User: The target is an HPt domain-containing protein from Oceanospirillales; the sequence may be one domain of it.
Target sequence: MLEEIMEDEFPELIQVYIADSDPRIKALQQALDAKDCTELRHISHSFKGASGNIAALPLADLCFKLEEEARNDSLENITSLISRIDNEYQSVRSILLSLVS
Starting antibody Fv, VH and VL: VH: DVQLQESGPSLVKPSQTLSLTCSVTGDSITDDHWSWIRKFPGNRLEYMGYVSESGFTFYNPSLKSRISITRDTSKNQYYLDLNSVTTEDTATYYCANQPGQYWGQGTLVTVSA VL: DIVLTQSPATLSVTPGNSVSLSCRASQSVSDFLHWYQQKSHESPRLLIKFASERVSGIPSRFSGSGSGTDFTLSINSVETEDFGMYFCQQFATAPITFGGGTKLEIK

The predicted pose of the binder on its target:
Amino acid sequence: MLEEIMEDEFPELIQVYIADSDPRIKALQQALDAKDCTELRHISHSFKGASGNIAALPLADLCFKLEEEARNDSLENITSLISRIDNEYQSVRSILLSLVS
Amino acid sequence: DVQLQESGPSLVKPSQTLSLTCSVTGDSITDDHWSWIRKFPGNRLEYMGYVSESGFTFYNPSLKSRISITRDTSKNQYYLDLNSVTTEDTATYYCANQPGQYWGQGTLVTVSA
Amino acid sequence: DIVLTQSPATLSVTPGNSVSLSCRASQSVSDFLHWYQQKSHESPRLLIKFASERVSGIPSRFSGSGSGTDFTLSINSVETEDFGMYFCQQFATAPITFGGGTKLEIK
């Protein structure tokens, strides 16, 4: 369980994480629509760091994969990858909200 | 190019604290998540825990009462402390980044009286 | 903890032949599974991430497949440099766990 590994500051960390990450999902799709690999790389890097800070390791590693695809200007499968990131984030988000309610 | 190197004693007595250092070059430890993994005799691997890029720590529950992972960002190093060791803690200890892309060479630590 | 059971424990093969290594998870890990190679006196090397994505620089004779609970690492036409230990690792659920490994050795 994510909370079982976290420190006492967890509720505030969760609120900041969600507030920052909700717009990241939309920003990823917008950057893809613009074929902006630089922006895809920056958002995914930030998302990877934030997700590792809350032990959401599958999400962090998906973001790392997107960062590498974007760094290499490799747009193949990025639509699918962003969809996977969104799905995993929604699952993480649901769990995190249940822990602070 | 990212490189990791473990350092510390190769022999520790039972009940003492095992302390290791991982020195990282080619990347800042604030830009990734950093792990300790150990390999026991008989080839069993155990993930011990990691420190996040912001300094948060996550430990394998089997070690939670004994393990501490810390870091010094000014030296670009992170550390493992394992308290109250027994001979069952004899293993090769590796540092690695969390996704497992970069690994140190490993250091054998023997716990023996 | 999610238990990863690797089989066989030892696999003897003549170079040039193909092999498949199995990793089975005690519950679904989706495709959140990596494969590592560890040769004698070396650290682990990441081969396959996300069950099927070969890491840059890994020979194309290595491939991974599977999702959920059953995963396979395939080595087409084994070369002498491929002998060693192979481990799977899941990162879907904390704590991260490894399989017990498969030793690939010359027949």
């Amino acid at each position: 369980m994510l909370e079982e590994i976290m420190e006492d500051e967890f509720p505030e960390l969760i609120q900041v994480y969600i507030a920052d990450s909700d717009p990241r999902i939309k920003a990823l799709q917008q950057a893809l629509d613009a074929k902006d690999c630089t922006e895809l790389r920056h958002i995914s890097h930030s998302f990877k760091g934030a997700s590792g800070n809350i032990a959401a390791l599958p999400l962090a590693d998906l973001c790392f994969k997107l960062e590498e695809e974007a760094r290499n200007d490799s747009l193949e499968n990025i639509t699918s990858l962003i969809s996977r990131i969104d799905n995993e984030y929604q699952s993480v988000r649901s769990i995190l909200l249940s822990l602070v309610s | 190019d990212v490189q990791l190197q473990e350092s510390g004693p190769s022999l520790v007595k039972p009940s003492q604290t095992l302390s290791l250092t991982c020195s990282v070059t080619g990347d800042s430890i604030t830009d990734d998540h950093w792990s300790w993994i150990r390999k026991f005799p008989g080839n069993r691997l155990e993930y011990m825990g990691y420190v996040s890029e912001s300094g948060f720590t996550f430990y394998n529950p089997s070690l939670k009462s004994r393990i501490s992972i810390t870091r010094d960002t000014s030296k670009n190093q992170y550390y493992l402390d394992l308290n109250s060791v027994t001979t069952e803690d004899t293993a090769t200890y590796y540092c690695a980044n969390q996704p497992g892309q970069y690994w140190g060479q490993g250091t054998l630590v023997t716990v023996s009286a | 903890d999610i238990v990863l059971t690797q089989s066989p424990a030892t696999l003897s093969v003549t170079p040039g032949n193909s092999v498949s290594l199995s990793c089975r998870a005690s519950q679904s890990v989706s495709d959140f599974l990596h494969w590592y190679q560890q040769k004698s006196h070396e650290s682990p090397r990441l081969l396959i991430k996300f069950a099927s994505e070969r890491v840059s620089g890994i020979p194309s004779r290595f491939s991974g497949s599977g999702s959920g609970t059953d995963f396979t690492l395939s080595i087409n036409s084994v070369e002498t440099e491929d002998f060693g230990m192979y481990f799977c690792q899941q990162f879907a659920t904390a704590p991260i766990t490894f399989g017990g490994g498969t030793k690939l050795e010359i027949k």
All structures and effects discussed here are computed from modelled interfaces; none has been measured in an experiment.
H: and L: mark the antibody's heavy and light chains, each numbered sequentially; names without a prefix belong to the target. The first variant is H:Phe58Val, which trims an aromatic side chain in CDR-H2. How does it fare?

Model: It ranks level with the parent in the prediction, so the parent stays. H:Phe58 packs on Ile5, Met6, Asn53, Ile54 and Ala55; H:Val58 keeps only Ile5 and Ala55. Elsewhere, L:Lys49 and H:Gln101 gain polar contacts with Glu68, while H:Ser54 loses its backbone hydrogen bond to Asn53. Valine is smaller but still greasy, which probably suffices beside Ile5 and Ala55.

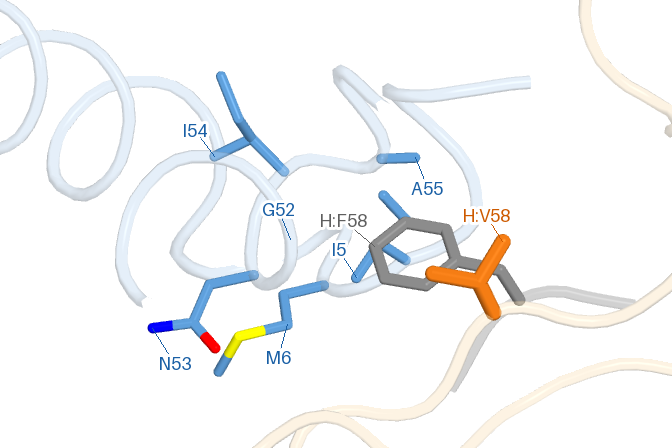
H:Phe58Val beside Ile5, Met6, Asn53 and Ala55, with the old side chain in gray, the new one in orange and the target's residues in blue. The close-ups each come from a single predicted structure, whose polar contacts are dashed; the text follows the consensus of the predictions, so the two can differ.

User: What about L:Phe91Pro in CDR-L3, an aromatic ring exchanged for a compact proline?

Model: This variant comes out behind in the prediction, and the parent is kept. L:Phe91 packs on Pro58 and Asp61, whereas L:Pro91 only grazes them and Leu57. H:Gln98 also loses its packing on Leu57, and a new salt bridge from L:Lys49 to Glu68 doesn't make up the difference. The likely reason is size: proline is too small to cover the surface the ring covered.

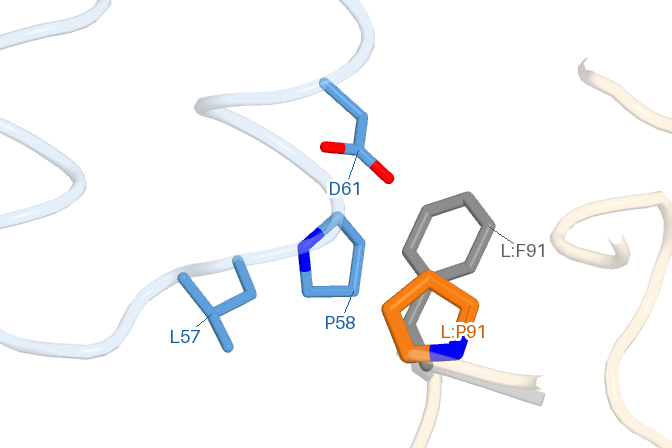
L:Phe91Pro with Leu57, Pro58 and Asp61 of the target.

User: Next is L:Phe32Tyr in CDR-L1, which adds a hydroxyl to the ring. Does that matter?

Model: Predicted affinity is essentially unchanged, so the parent remains. L:Tyr32 still packs on Pro58 and Glu88, as L:Phe32 does, and adds a hydrogen bond to Glu88. H:Asp31 also picks up contact with His45. The ring seems to do most of the work here, with the extra polar contact adding little.

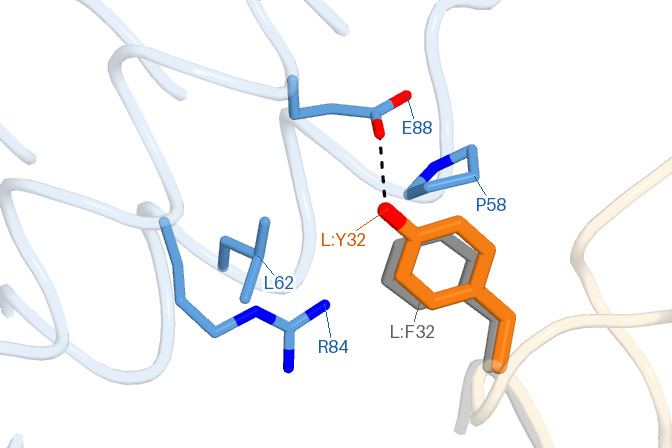
L:Phe32Tyr near Pro58, Leu62, Arg84 and Glu88.

User: Now three substitutions together: H:Phe58Tyr in CDR-H2, L:Ser30Phe in CDR-L1 and L:Phe50Ile in CDR-L2.

Model: The trio is predicted to be strongly damaging, and the parent holds. The model no longer settles on a way for the antibody to dock. In the parent, H:Phe58 lies against Ile5 and its neighbours, L:Phe50 packs on Asp61, Leu62 and Lys65, and L:Ser30 merely skims Arg84. With no reliable contacts in the variant, the cause can't be pinned on any one change.

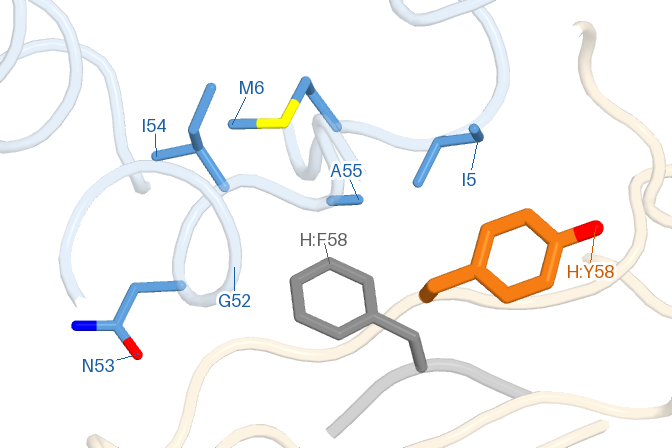
H:Phe58Tyr with Ile5, Met6, Asn53 and Ala55 of the target.

User: Another trio, this time all heavy chain: H:Phe56Val and H:Thr57Ala in CDR-H2, plus H:Gln101Ser in CDR-H3?

Model: As a set they are predicted to be tolerated, with no real change, and the parent stays. H:Phe56 packs on Leu13 and Asn53; H:Val56 shifts to Met6. H:Thr57 has only a faint contact with Ile5, which alanine loses, and position 101 stays at the fringe of Phe64 either way. A smaller hydrophobic side chain at 56 can apparently still find a greasy partner.

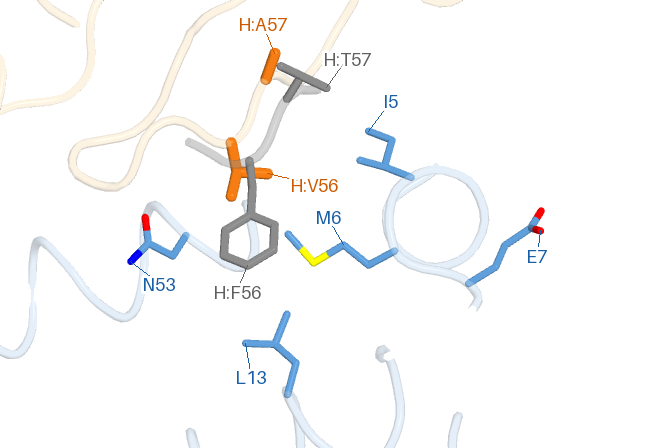
H:Phe56Val and H:Thr57Ala around Ile5, Met6, Leu13 and Asn53.

User: How about H:Tyr50Arg and H:Phe56Leu in CDR-H2, combined with L:Phe32Trp in CDR-L1?

Model: This combination ranks far worse, and the parent is retained. In the parent, the H:Tyr50 side chain hydrogen-bonds to the backbone of Gly52 and packs on Leu57; the variant has no dependable docked arrangement to compare. Arginine's charge may suit the spot beside Leu57 poorly, but the three changes aren't separated.

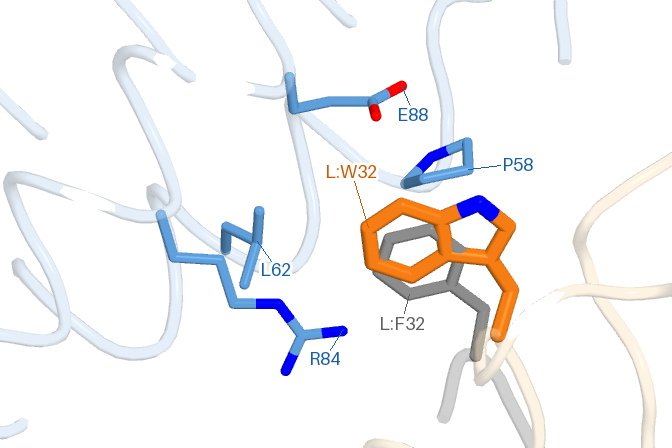
L:Phe32Trp beside Pro58, Leu62, Arg84 and Glu88.

User: A single substitution next: H:Ser52Gln in CDR-H2. It's polar for polar, only longer.

Model: The modelled interaction gets much weaker, so the parent stands. H:Ser52 is small, packs on Asn53 and hydrogen-bonds to it. With glutamine, the prediction can't place the antibody with any confidence. Since polarity is kept, the added length is the likelier problem, although no new contacts are available to confirm it.

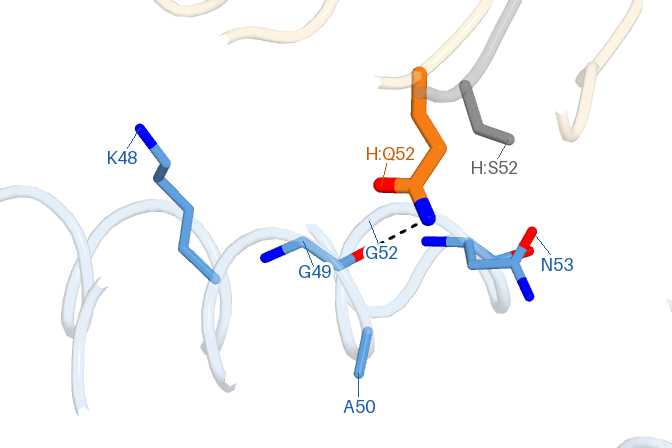
H:Ser52Gln near Lys48, Gly49, Gly52 and Asn53.

User: And H:Glu53Ile in CDR-H2 with L:Phe32Ser in CDR-L1 and L:Phe50Met in CDR-L2?

Model: Together they are predicted to be severely damaging, and the parent is unchanged. Two light-chain rings go at once: L:Phe32, which packs on Pro58 and Glu88, and L:Phe50, which covers Asp61, Leu62 and Lys65. H:Glu53 has only marginal contact with Gly49 and Asn53. Losing both rings could plausibly undo the docking, but the model gives no trustworthy pose to check.

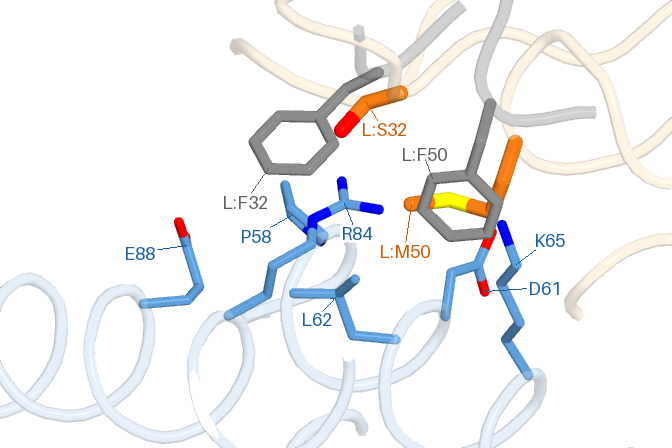
L:Phe32Ser and L:Phe50Met with Pro58, Asp61, Leu62, Lys65 and Glu88.

User: What does L:Ala94Phe do, placing a large aromatic in CDR-L3?

Model: It comes out ahead in the prediction and becomes the new parent. L:Ala94 has no lasting contact with the target, while L:Phe94 packs on Ile5. The gain fits simple hydrophobic chemistry: a large greasy side chain now covers a greasy target residue that alanine leaves alone.

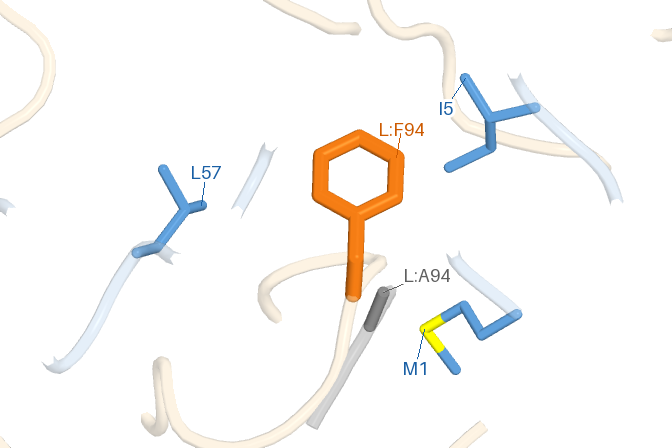
L:Ala94Phe with Met1, Ile5 and Leu57 of the target.

User: On that parent, consider H:His33Phe in CDR-H1 with H:Tyr50Gln and H:Phe58Ile in CDR-H2.

Model: The set ranks worse, so the parent with L:Phe94 stays. H:Phe33 packs on Lys48, Gly49 and Gly52 but gives up histidine's hydrogen bond to the backbone of Lys48. H:Ile58 keeps Ile5 and Ala55. The bigger loss is at 50, where glutamine drops tyrosine's hydrogen bonds to the backbones of Gly52 and Ala55 and barely meets Leu57. That makes H:Tyr50Gln a suspect, not a proven cause.

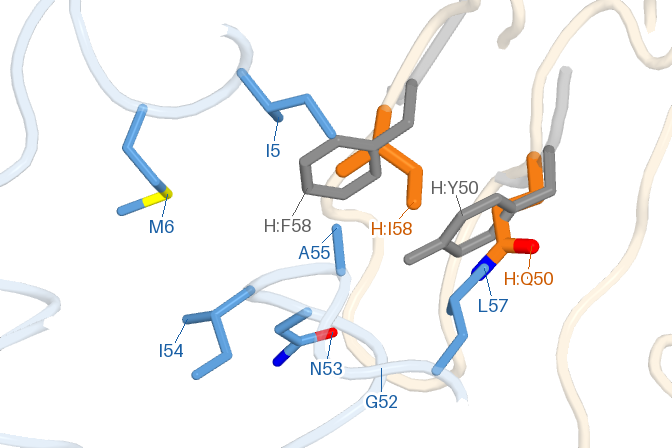
H:Tyr50Gln and H:Phe58Ile around Ile5, Gly52, Asn53, Ala55 and Leu57.

User: Then H:Ser54Val in CDR-H2, L:Asp31Val in CDR-L1 and L:Phe94Trp in CDR-L3?

Model: Predicted affinity is far lower, and the parent is kept. Two of the changes replace polar side chains that have polar partners: H:Ser54 hydrogen-bonds to Asn53, and L:Asp31 forms a salt bridge with Arg84. Valine can do neither job, which may contribute. The variant has no firm modelled pose, so the part played by L:Trp94 stays open.

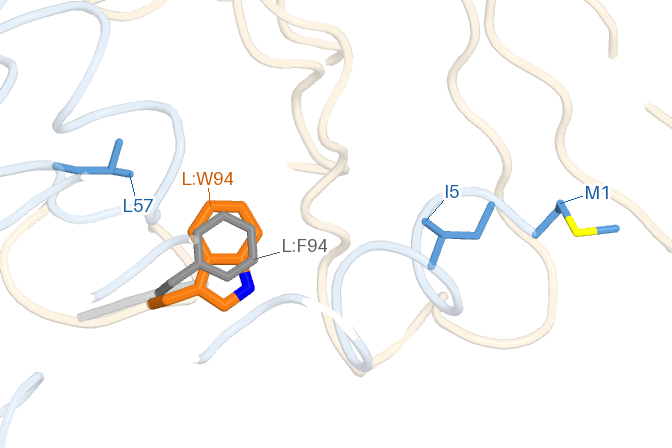
L:Phe94Trp near Met1, Ile5 and Leu57.

User: Suppose the light chain takes L:Phe32Tyr, L:Phe91Tyr and L:Phe94Ala together.

Model: The result is a draw with the parent, which therefore stays. L:Tyr32 and L:Tyr91 keep their rings on the target and add hydrogen bonds to Glu88 and Asp61. L:Ala94 gives up Ile5 for Met1, and contacts to Lys48 and Lys65 are lost elsewhere. The new polar contacts may offset those losses, but the trio can't show that.

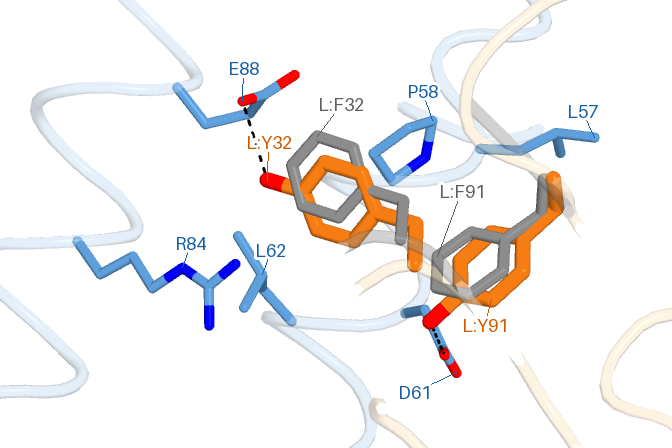
L:Phe32Tyr and L:Phe91Tyr with Leu57, Pro58, Asp61 and Glu88.

User: What of H:Phe56Thr in CDR-H2, L:Asp31Tyr in CDR-L1 and L:Phe94Val in CDR-L3?

Model: This one is predicted to be heavily damaging, leaving the parent in place. It removes H:Phe56 from Met6 and Asn53, L:Asp31 from its salt bridge with Arg84, and L:Phe94 from Ile5. Tyrosine carries no negative charge to pair with Arg84, a plausible part of the trouble. Docking is again unresolved, so the blame can't be divided.

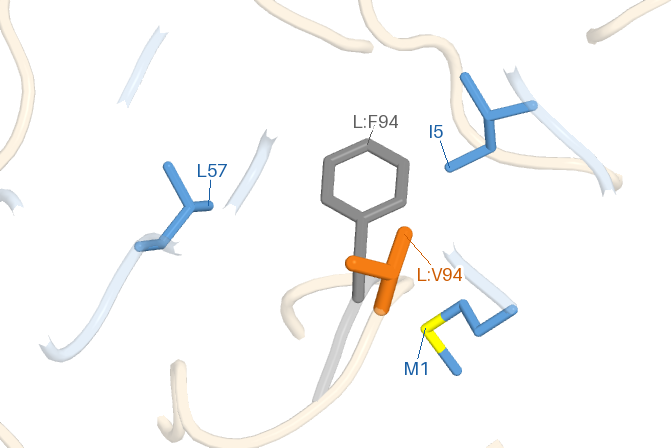
L:Phe94Val laid onto the earlier design's pose, with Met1, Ile5 and Leu57.

User: Next, H:Glu53Met in CDR-H2, H:Pro99Arg in CDR-H3 and L:Ala92Arg in CDR-L3.

Model: The trio ranks better and becomes the new parent. H:Met53 packs on His45, Lys48 and Gly49, where glutamate reached only Gly49. L:Arg92 packs on Pro58 and forms a salt bridge with Glu88, while H:Arg99 stays on Phe64 as proline did. Removing a negative charge at 53 and adding a positive one opposite Glu88 both look favorable, though their shares aren't separated.

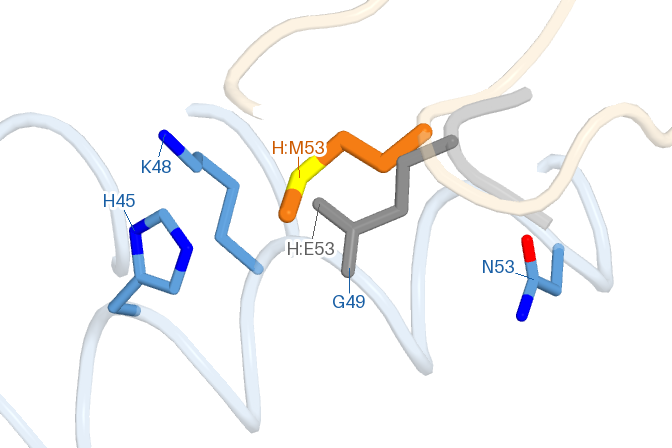
H:Glu53Met beside His45, Lys48, Gly49 and Asn53.

User: With those in place, how do H:Asp31Ser in CDR-H1, L:Phe32Pro in CDR-L1 and L:Arg92Pro in CDR-L3 do?

Model: They are far behind in the prediction, so the parent remains. H:Asp31 packs on His45 and makes a backbone hydrogen bond to Lys48, L:Phe32 covers Pro58, Leu62 and Glu88, and L:Arg92 pairs with Glu88. Proline at 92 can't form that charge pair, and proline at 32 has no aromatic ring. Either could hurt, but the model offers no settled pose to decide.

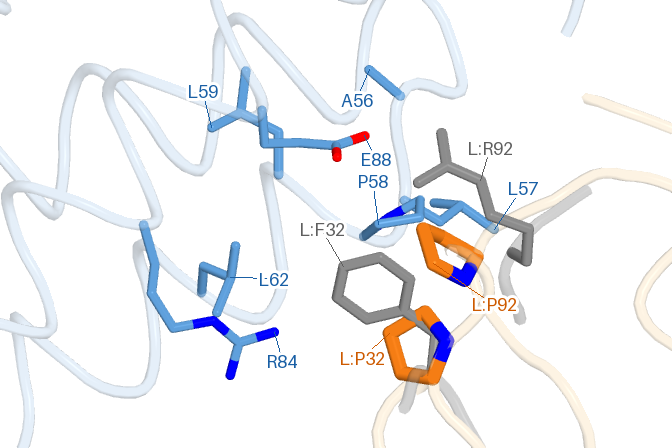
L:Phe32Pro and L:Arg92Pro laid onto the earlier design's pose, with Pro58, Leu62 and Glu88.

User: Now H:His33Phe and H:Phe58Ile again, this time with H:Gln101Glu in CDR-H3 and H:Tyr50 left alone?

Model: The modelled interaction gets much stronger, and this is the new parent. H:Phe33 packs on Lys48, Gly49, Gly52 and Ala60, despite losing histidine's hydrogen bond. H:Ile58 rests on Ile5 and Ala55, and H:Gln98 gains a hydrogen bond to Asp61. H:Glu101 only brushes Phe64. Wider hydrophobic cover from H:Phe33 may help, but the credit belongs to the set.

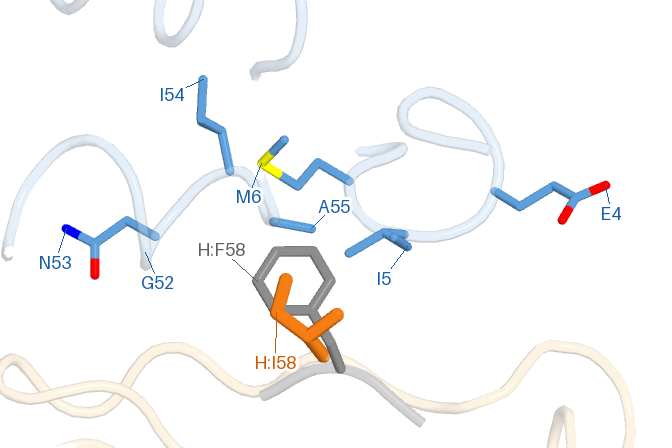
H:Phe58Ile with Ile5, Asn53, Ile54 and Ala55 of the target.

User: Would L:Phe94Met, a flexible side chain in place of the ring, change anything?

Model: Nothing notable: it is predicted to be tolerated, and the parent stays. L:Met94 still packs on Ile5 and also reaches Leu57. Bulk and greasiness seem to matter more here than aromaticity.

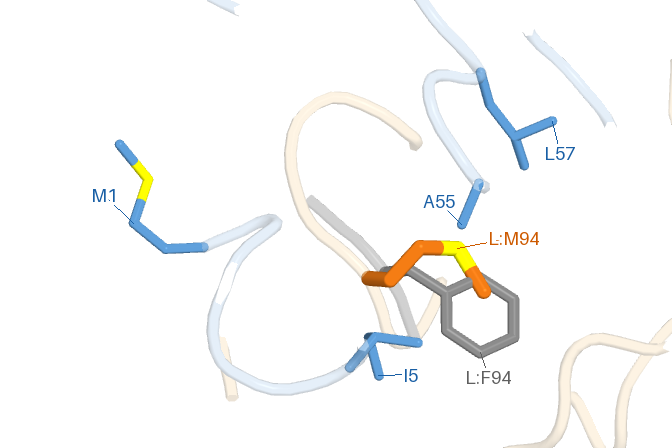
L:Phe94Met near Met1, Ile5, Ala55 and Leu57.

User: And H:Tyr50Met with H:Ser54Val in CDR-H2, plus H:Glu101Gln in CDR-H3?

Model: That variant ranks far worse, and the parent is retained. H:Met50 still packs on Leu57 but loses tyrosine's hydrogen bond to the backbone of Gly52. H:Val54 hardly meets Asn53 and no longer hydrogen-bonds to it. H:Gln101 loses a contact that was slight anyway. The missing polar contacts are the likeliest reason, though 50 and 54 can't be told apart.

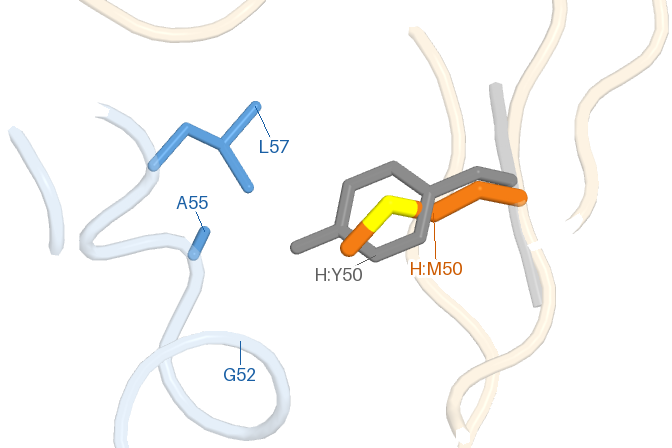
H:Tyr50Met with Gly52, Ala55 and Leu57.

User: Which design is best overall, then?

Model: The one carrying H:Phe33, H:Met53, H:Ile58, H:Arg99, H:Glu101, L:Arg92 and L:Phe94. It is predicted to be far better than the starting antibody.
Final design, VH and VL: VH: DVQLQESGPSLVKPSQTLSLTCSVTGDSITDDFWSWIRKFPGNRLEYMGYVSMSGFTIYNPSLKSRISITRDTSKNQYYLDLNSVTTEDTATYYCANQRGEYWGQGTLVTVSA VL: DIVLTQSPATLSVTPGNSVSLSCRASQSVSDFLHWYQQKSHESPRLLIKFASERVSGIPSRFSGSGSGTDFTLSINSVETEDFGMYFCQQFRTFPITFGGGTKLEIK

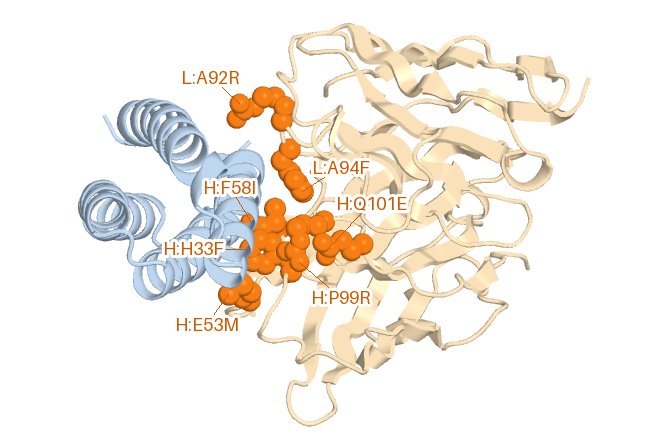
The whole final complex, with the target in pale blue, the binder in pale orange and the side chains that differ from the start as orange spheres.

User: So what does this target want from a binder?

Model: The predictions favor greasy cover flanked by matched polar contacts. Around Ile5 and Ala55, H:58 accepts valine or isoleucine, and L:94 does well with phenylalanine or methionine. Near Pro58, L:32 and L:91 suit phenylalanine, with tyrosine apparently acceptable; proline at L:91 is a poor choice even alone. Phenylalanine at H:33 and methionine at H:53 belong to improved sets, covering the stretch around Lys48 and Gly49.

Among the polar positions, H:52 should stay a small serine, since glutamine alone is badly damaging. Keeping H:Tyr50 for Gly52 and Leu57, and H:Ser54 for Asn53, looks wise: every set that changes either ranks worse, though none isolates them. Charges should be opposite: L:Asp31 toward Arg84, L:Glu53 toward Lys65 and L:Arg92 toward Glu88. Of these, L:Glu53 is never varied, and the other two change only in company. What to avoid, then, is extra length at H:52, lost bulk at L:91 and, more tentatively, uncharged replacements where the target offers a charge.